# Tuning a minibinder against a putative pre-16S rRNA nuclease

The target was a bacterial protein annotated as a putative pre-16S rRNA nuclease.

Target sequence: MNVWVGIDPGEKRIGMARADAMGVLATPRGVSANRDELLRWLKSVEEDYGLAGVIVGCPRNMDGSFGPMALRSLELTRWLRQGVEVPVRLWDERLTTQQAQSVGKEATIDEKAAAILLQSYLDAGTPDADDPPGLLDADSGKNTG

Starting binder, a helical design of 63 residues: SNMSPAEKKRALVRIKIVTYNYSRWMLTGDLGYRREFRKHLFMFIRDFPADPVVPKLKLFLGQ

The site centered on a largely nonpolar target loop: Asp20, Ala21, Met22, Gly23, Val24 and Leu25. All structures and outcomes here were computed rather than measured. Each mutant was built from, and compared with, the best design so far, called the incumbent.

## 1. K56L

With K56L, the binder was predicted to bind the target worse. Lys56, in binder helix 3, had hydrogen-bonded to the backbone of target Gly23. A leucine side chain cannot make that bond, a likely reason for the loss, although the mutant could not be placed reliably. The starting design stayed.

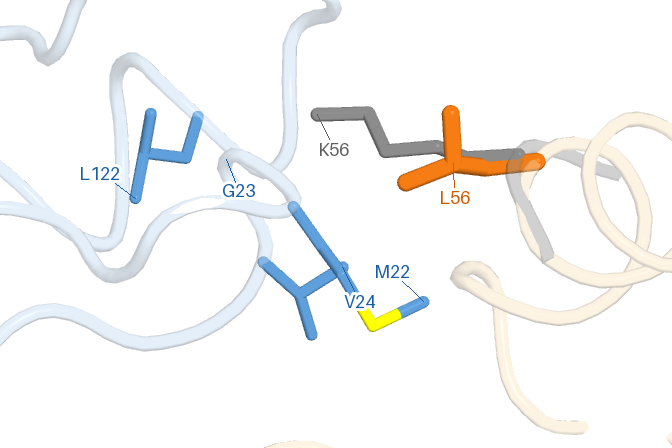
K56L overlaid on the earlier pose, with the old side chain gray, the new one orange, and target Met22, Gly23, Val24 and Leu122 blue. These views use one predicted model apiece and draw its polar contacts as dashes; the text follows the consensus of the predictions, so the two can differ.

## 2. I15W

After I15W, the binder showed a large loss in predicted affinity. Ile15, in binder helix 1, had rested against target Val24. The mutant had no dependable pose, perhaps because tryptophan was too bulky beside the loop, and it was discarded.

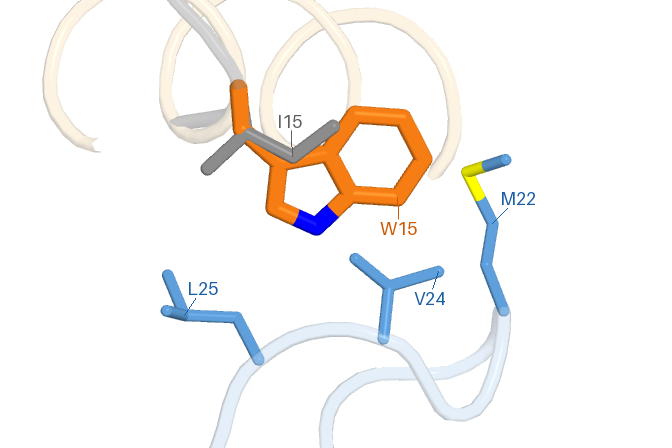
I15W overlaid on the earlier pose, beside target Met22, Val24 and Leu25.

## 3. T19V

In the computational screen, T19V was predicted to strengthen binding. In binder helix 1, Val19 kept threonine's contacts with target Asp20, Met22 and Val24, while binder Leu12 gained one with target Ser102. Valine has nearly threonine's shape, with a methyl replacing the hydroxyl, which probably suited the mostly nonpolar surroundings. This mutant became the incumbent.

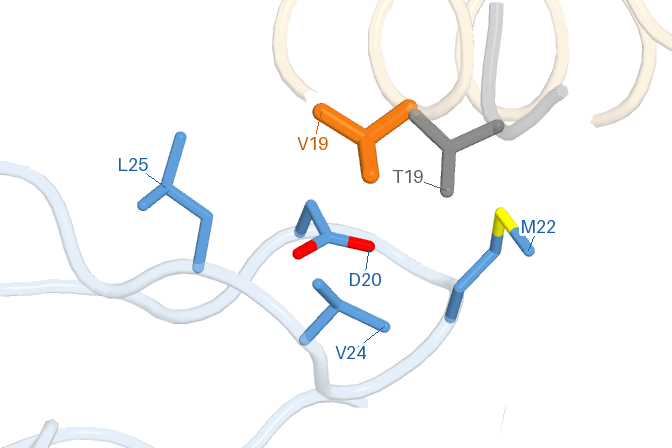
T19V among target Asp20, Met22, Val24 and Leu25.

## 4. I15L/M26R

Carrying I15L/M26R, the modelled complex appeared more stable than the incumbent. In binder helix 1, Leu15 only grazed target Val24, where isoleucine had packed, and Arg26 lay against target Met1 as methionine had. Binder Leu12 lost target Ser102, and binder Val19 lost target Val24. These contacts did not explain the gain, and neither change could be credited alone. Both were carried forward.

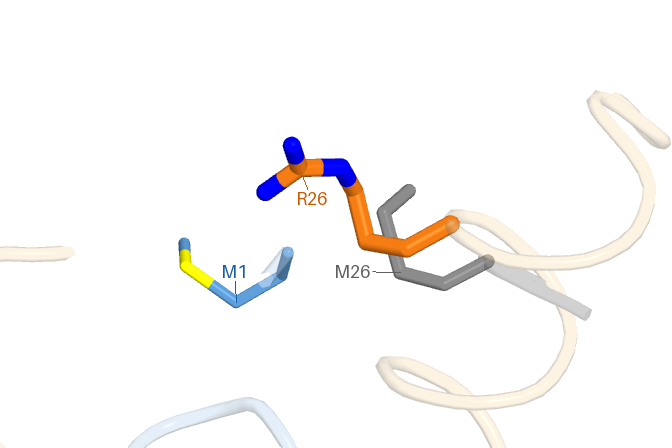
M26R beside target Met1.

## 5. L12A/L15V

With L12A/L15V, the binder was expected to bind worse. Shortening Leu12 in binder helix 1 removed its contact with target Leu25, and binder Val15 only brushed target Val24 and Leu25. Binder Val19 regained target Val24, but this apparently did not offset the lost nonpolar surface. The incumbent stayed.

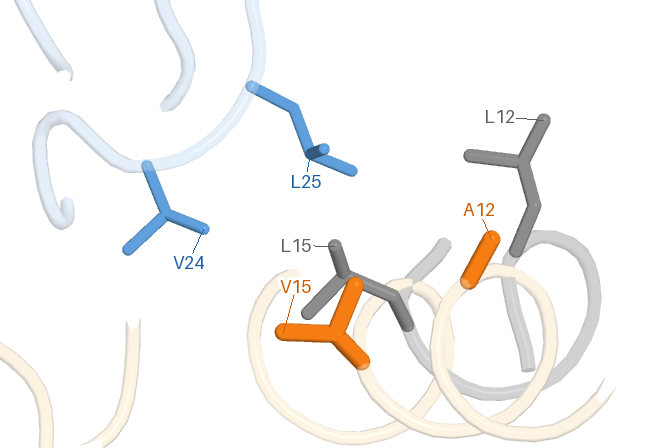
L12A/L15V beside target Val24 and Leu25.

## 6. V18I/V19H

After V18I/V19H, predicted affinity fell far below the incumbent's. Both binder valines had touched target Met22, and Val19 also met target Asp20. The mutant's placement was uncertain. Two larger side chains, one of them polar, may have crowded the loop, and neither was kept.

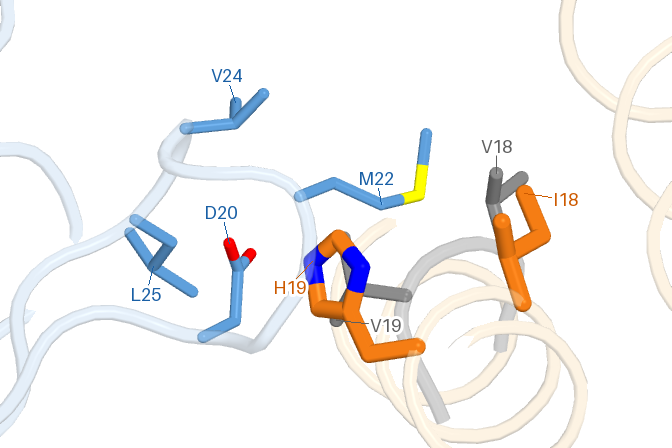
V18I/V19H near target Asp20, Met22, Val24 and Leu25.

## 7. L12K/Y22F

L12K/Y22F was predicted to weaken binding greatly. Binder Lys12 kept little of leucine's contact with target Leu25. In binder helix 1, Phe22 retained tyrosine's contacts with target Ala21 and Met22 and added target Met1. A charge beside a nonpolar residue, the missing tyrosine hydroxyl, or both could have been responsible. The pair was dropped.

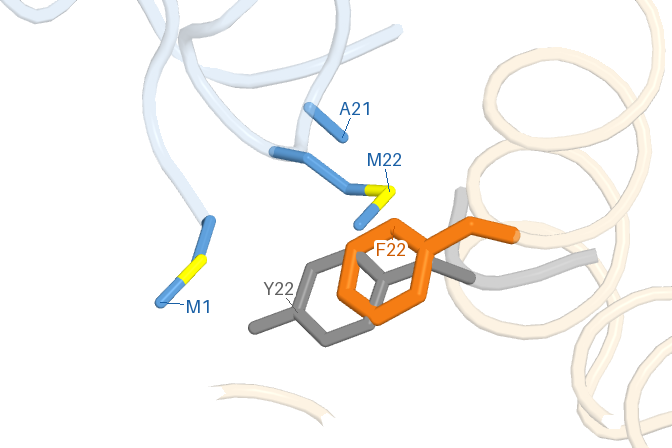
Y22F beside target Met1, Ala21 and Met22.

## 8. L27K

Carrying L27K, the modelled complex appeared less stable. Leu27, in binder helix 1, had leaned on target Tyr49, whereas lysine only skimmed that residue and target Met1. A branched hydrocarbon probably suited the aromatic ring better than a flexible, charged chain did. Leucine was retained.

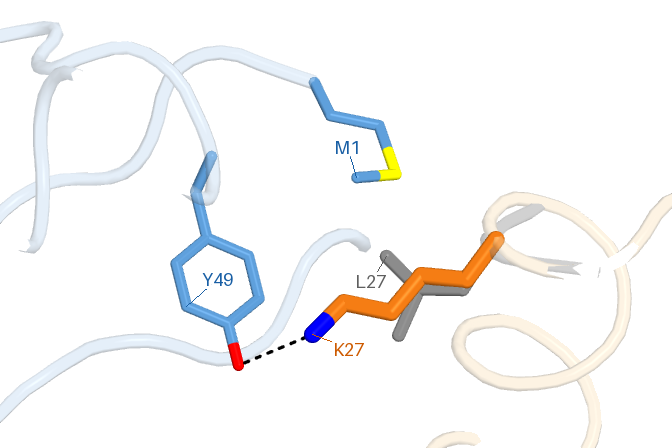
L27K near target Met1 and Tyr49, with the old binder overlaid on the new pose.

## 9. S23D/F37H

With S23D/F37H, the binder was predicted to bind better. Ser23, in binder helix 1, had hardly reached target Ala21. Aspartate hydrogen-bonded to that residue's backbone and sat against target Asp20, despite their like charges. In binder helix 2, His37 met target Met22 as phenylalanine had, while binder Val19 lost its contact with that methionine. The new bond may have outweighed the repulsion, but the two changes were not separated. This mutant became the incumbent.

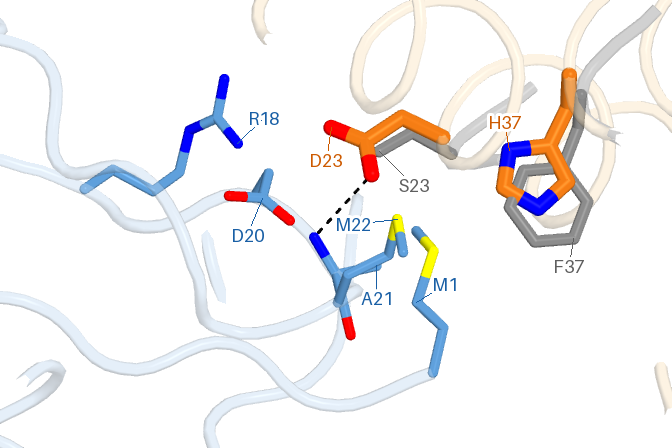
S23D/F37H with target Met1, Arg18, Asp20, Ala21 and Met22.

## 10. V19Y/D23K

After V19Y/D23K, the binder showed a large loss in computed affinity. Binder Val19 and Asp23 had both contacted target Asp20. Lysine offered an opposite charge, yet no trustworthy pose emerged. Tyrosine's bulk or the loss of aspartate's backbone bond may have outweighed any attraction. The incumbent stayed.

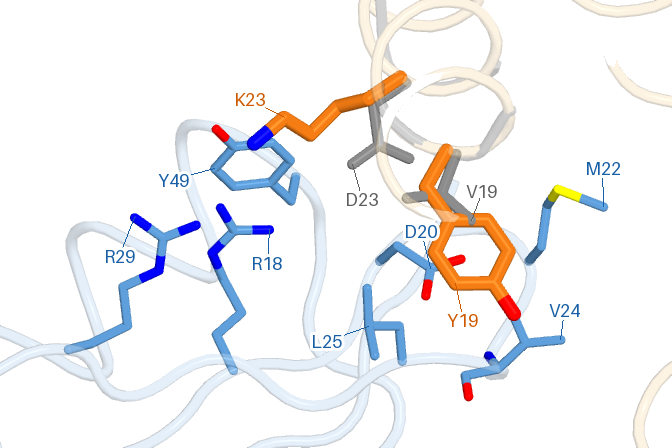
V19Y/D23K overlaid on the earlier pose, near target residues including Arg18, Asp20, Met22 and Val24.

## 11. Y22S

In the screen, Y22S was predicted to weaken binding. Binder Tyr22 had covered target Ala21 and Met22, which serine scarcely reached. Nearby contacts shifted: target Met22 exchanged binder Val18 for Val19, binder Asp23 gained target Tyr49, and binder Leu27 traded target Met1 for Asp48. This rearrangement apparently could not replace the ring, and tyrosine stayed.

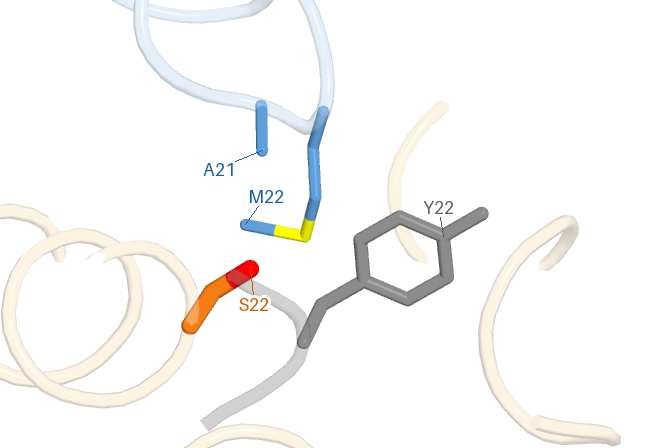
Y22S beside target Ala21 and Met22.

## 12. L57Y

Carrying L57Y, the modelled complex appeared far less stable. Leu57, in binder helix 3, had nestled against target Val24. The mutant could not be positioned with confidence, possibly because there was no room for a larger ring with a polar tip. It was discarded.

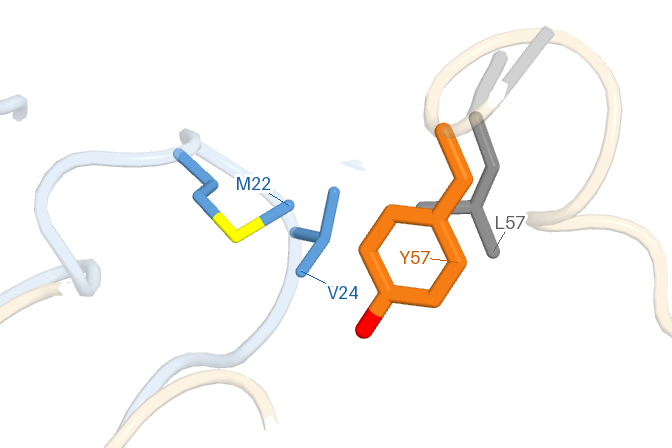
L57Y near target Met22 and Val24.

## 13. L15F/F60V

With L15F/F60V, the binder was expected to bind far worse. Binder Leu15 had lightly touched target Val24, and Phe60 in binder helix 3 had pressed against target Met22. No reliable arrangement was found. Crowding at position 15 and a gap at position 60 were both plausible causes. Neither change was kept.

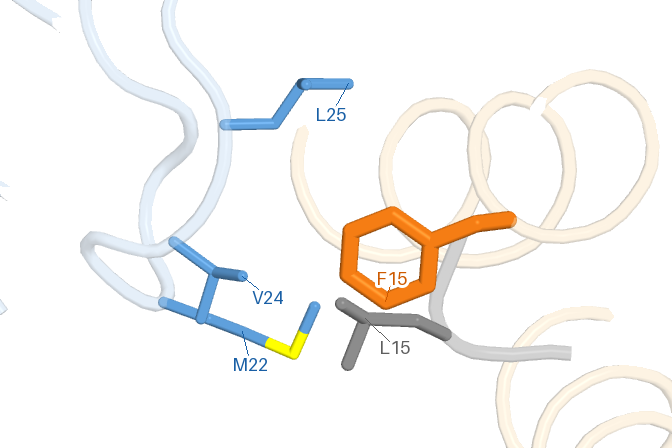
L15F near target Met22, Val24 and Leu25.

## 14. D23A

After D23A, predicted affinity dropped sharply. Alanine removed the like charge beside target Asp20, but also the group that hydrogen-bonded to the backbone of target Ala21, and the pose became uncertain. This single change suggested that the bonding and packing of binder Asp23 were worth more than any repulsion cost. Aspartate stayed.

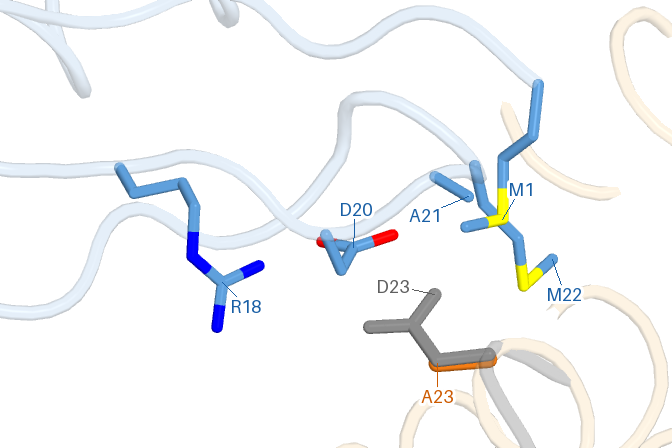
D23A overlaid on the earlier pose, with target Met1, Arg18, Asp20, Ala21 and Met22.

## 15. L15Y

L15Y was predicted to weaken binding greatly. Where leucine had grazed target Val24, binder Tyr15 contacted target Asp20, Val24 and Leu25 and hydrogen-bonded to that aspartate. Other gains included a bond from binder Lys56 to the backbone of target Leu122. However, binder Leu12 lost target Leu25, and binder Asp23 parted from target Asp20. The contacts did not readily explain so large a loss, though the ring may have disturbed the fit of helix 1. The incumbent stayed.

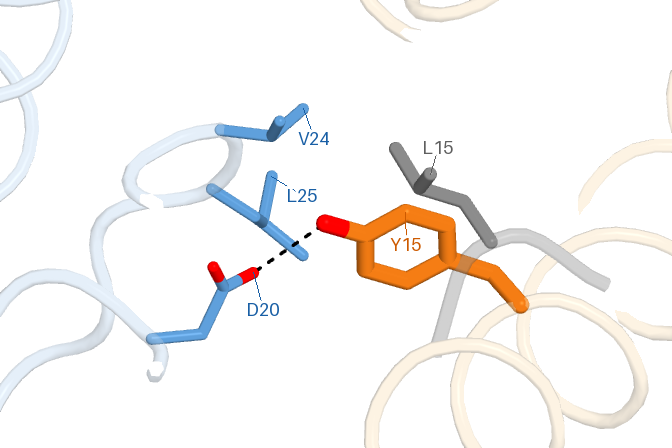
L15Y beside target Asp20, Val24 and Leu25.

## 16. L15Y/R26L

Carrying L15Y/R26L, the modelled complex appeared far less stable than the incumbent. Binder Leu15 had brushed target Val24 and binder Arg26 had met target Met1, but the mutant's contacts could not be read reliably. L15Y alone had already caused a large predicted loss, so the effect of R26L remained unclear. Both were dropped.

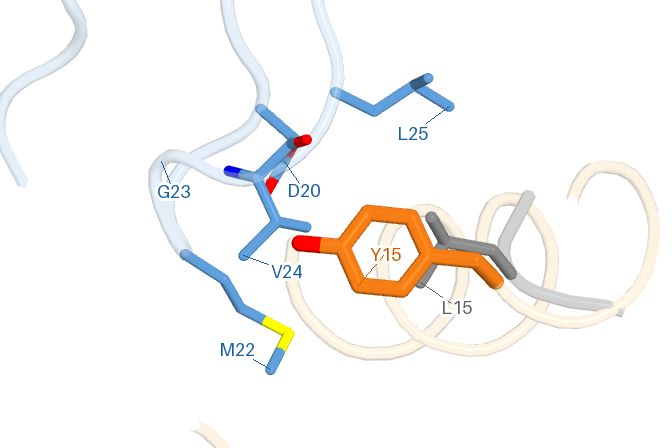
L15Y overlaid on the earlier pose, near target Asp20, Met22, Gly23, Val24 and Leu25.

## 17. R26M/K56I

With R26M/K56I, the binder was predicted to bind far worse. Binder Met26 gave up arginine's contact with target Met1 and only skimmed target Ala21. Binder Ile56 still met target Val24 but lacked lysine's bond to target Gly23. Among other shifts, binder Val18 lost target Met22. The missing bond echoed K56L, although either change could have contributed. The incumbent stayed.

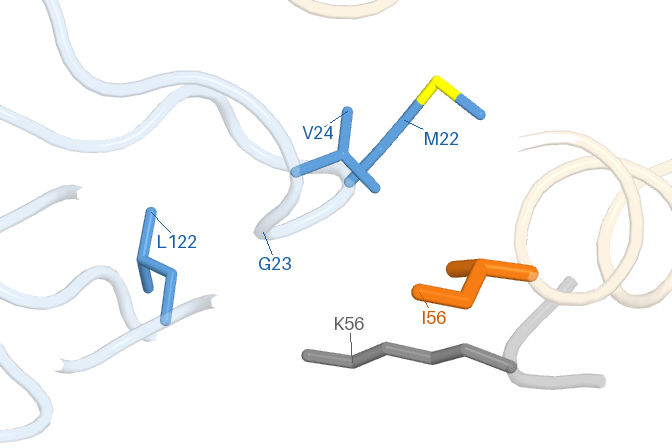
K56I near target Met22, Gly23, Val24 and Leu122.

## What this target wants from a binder

The best design was mutant 9, which carried I15L/T19V/S23D/M26R/F37H. Its interface was modelled confidently, and it was predicted to bind far better than the start.

Final sequence: SNMSPAEKKRALVRLKIVVYNYDRWRLTGDLGYRREHRKHLFMFIRDFPADPVVPKLKLFLGQ

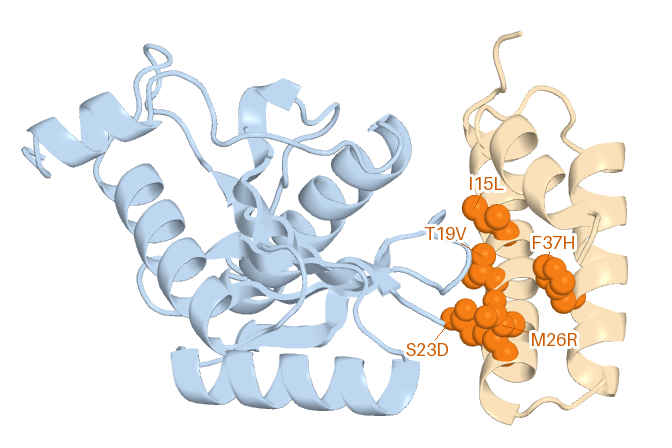
The final complex, with the target pale blue, the binder pale orange and the side chains that differ from the start as orange spheres.

The predictions favored a close, mostly nonpolar fit around the target loop. Binder Val18, Tyr22, His37 and Phe60 surrounded target Met22, while binder Val53, Lys56 and Leu57 met target Val24. At the edges, binder Leu12 covered target Leu25, binder Arg26 and Leu27 met target Met1, and that leucine also reached target Tyr49. In the binder, valine was preferred to threonine at position 19, tyrosine to serine at 22, and leucine to lysine at 27.

They also favored polar side chains that bonded to the loop's backbone: binder Asp23 to target Ala21, even beside a like charge, and binder Lys56 to target Gly23.

The predictions argued against replacing those bonding residues and against aromatic rings at binder positions 15 and 57, even where a ring added contacts. Rings at position 19, alanine or lysine at 12, and valine at 60 also looked unfavorable, though each was tested only alongside another change.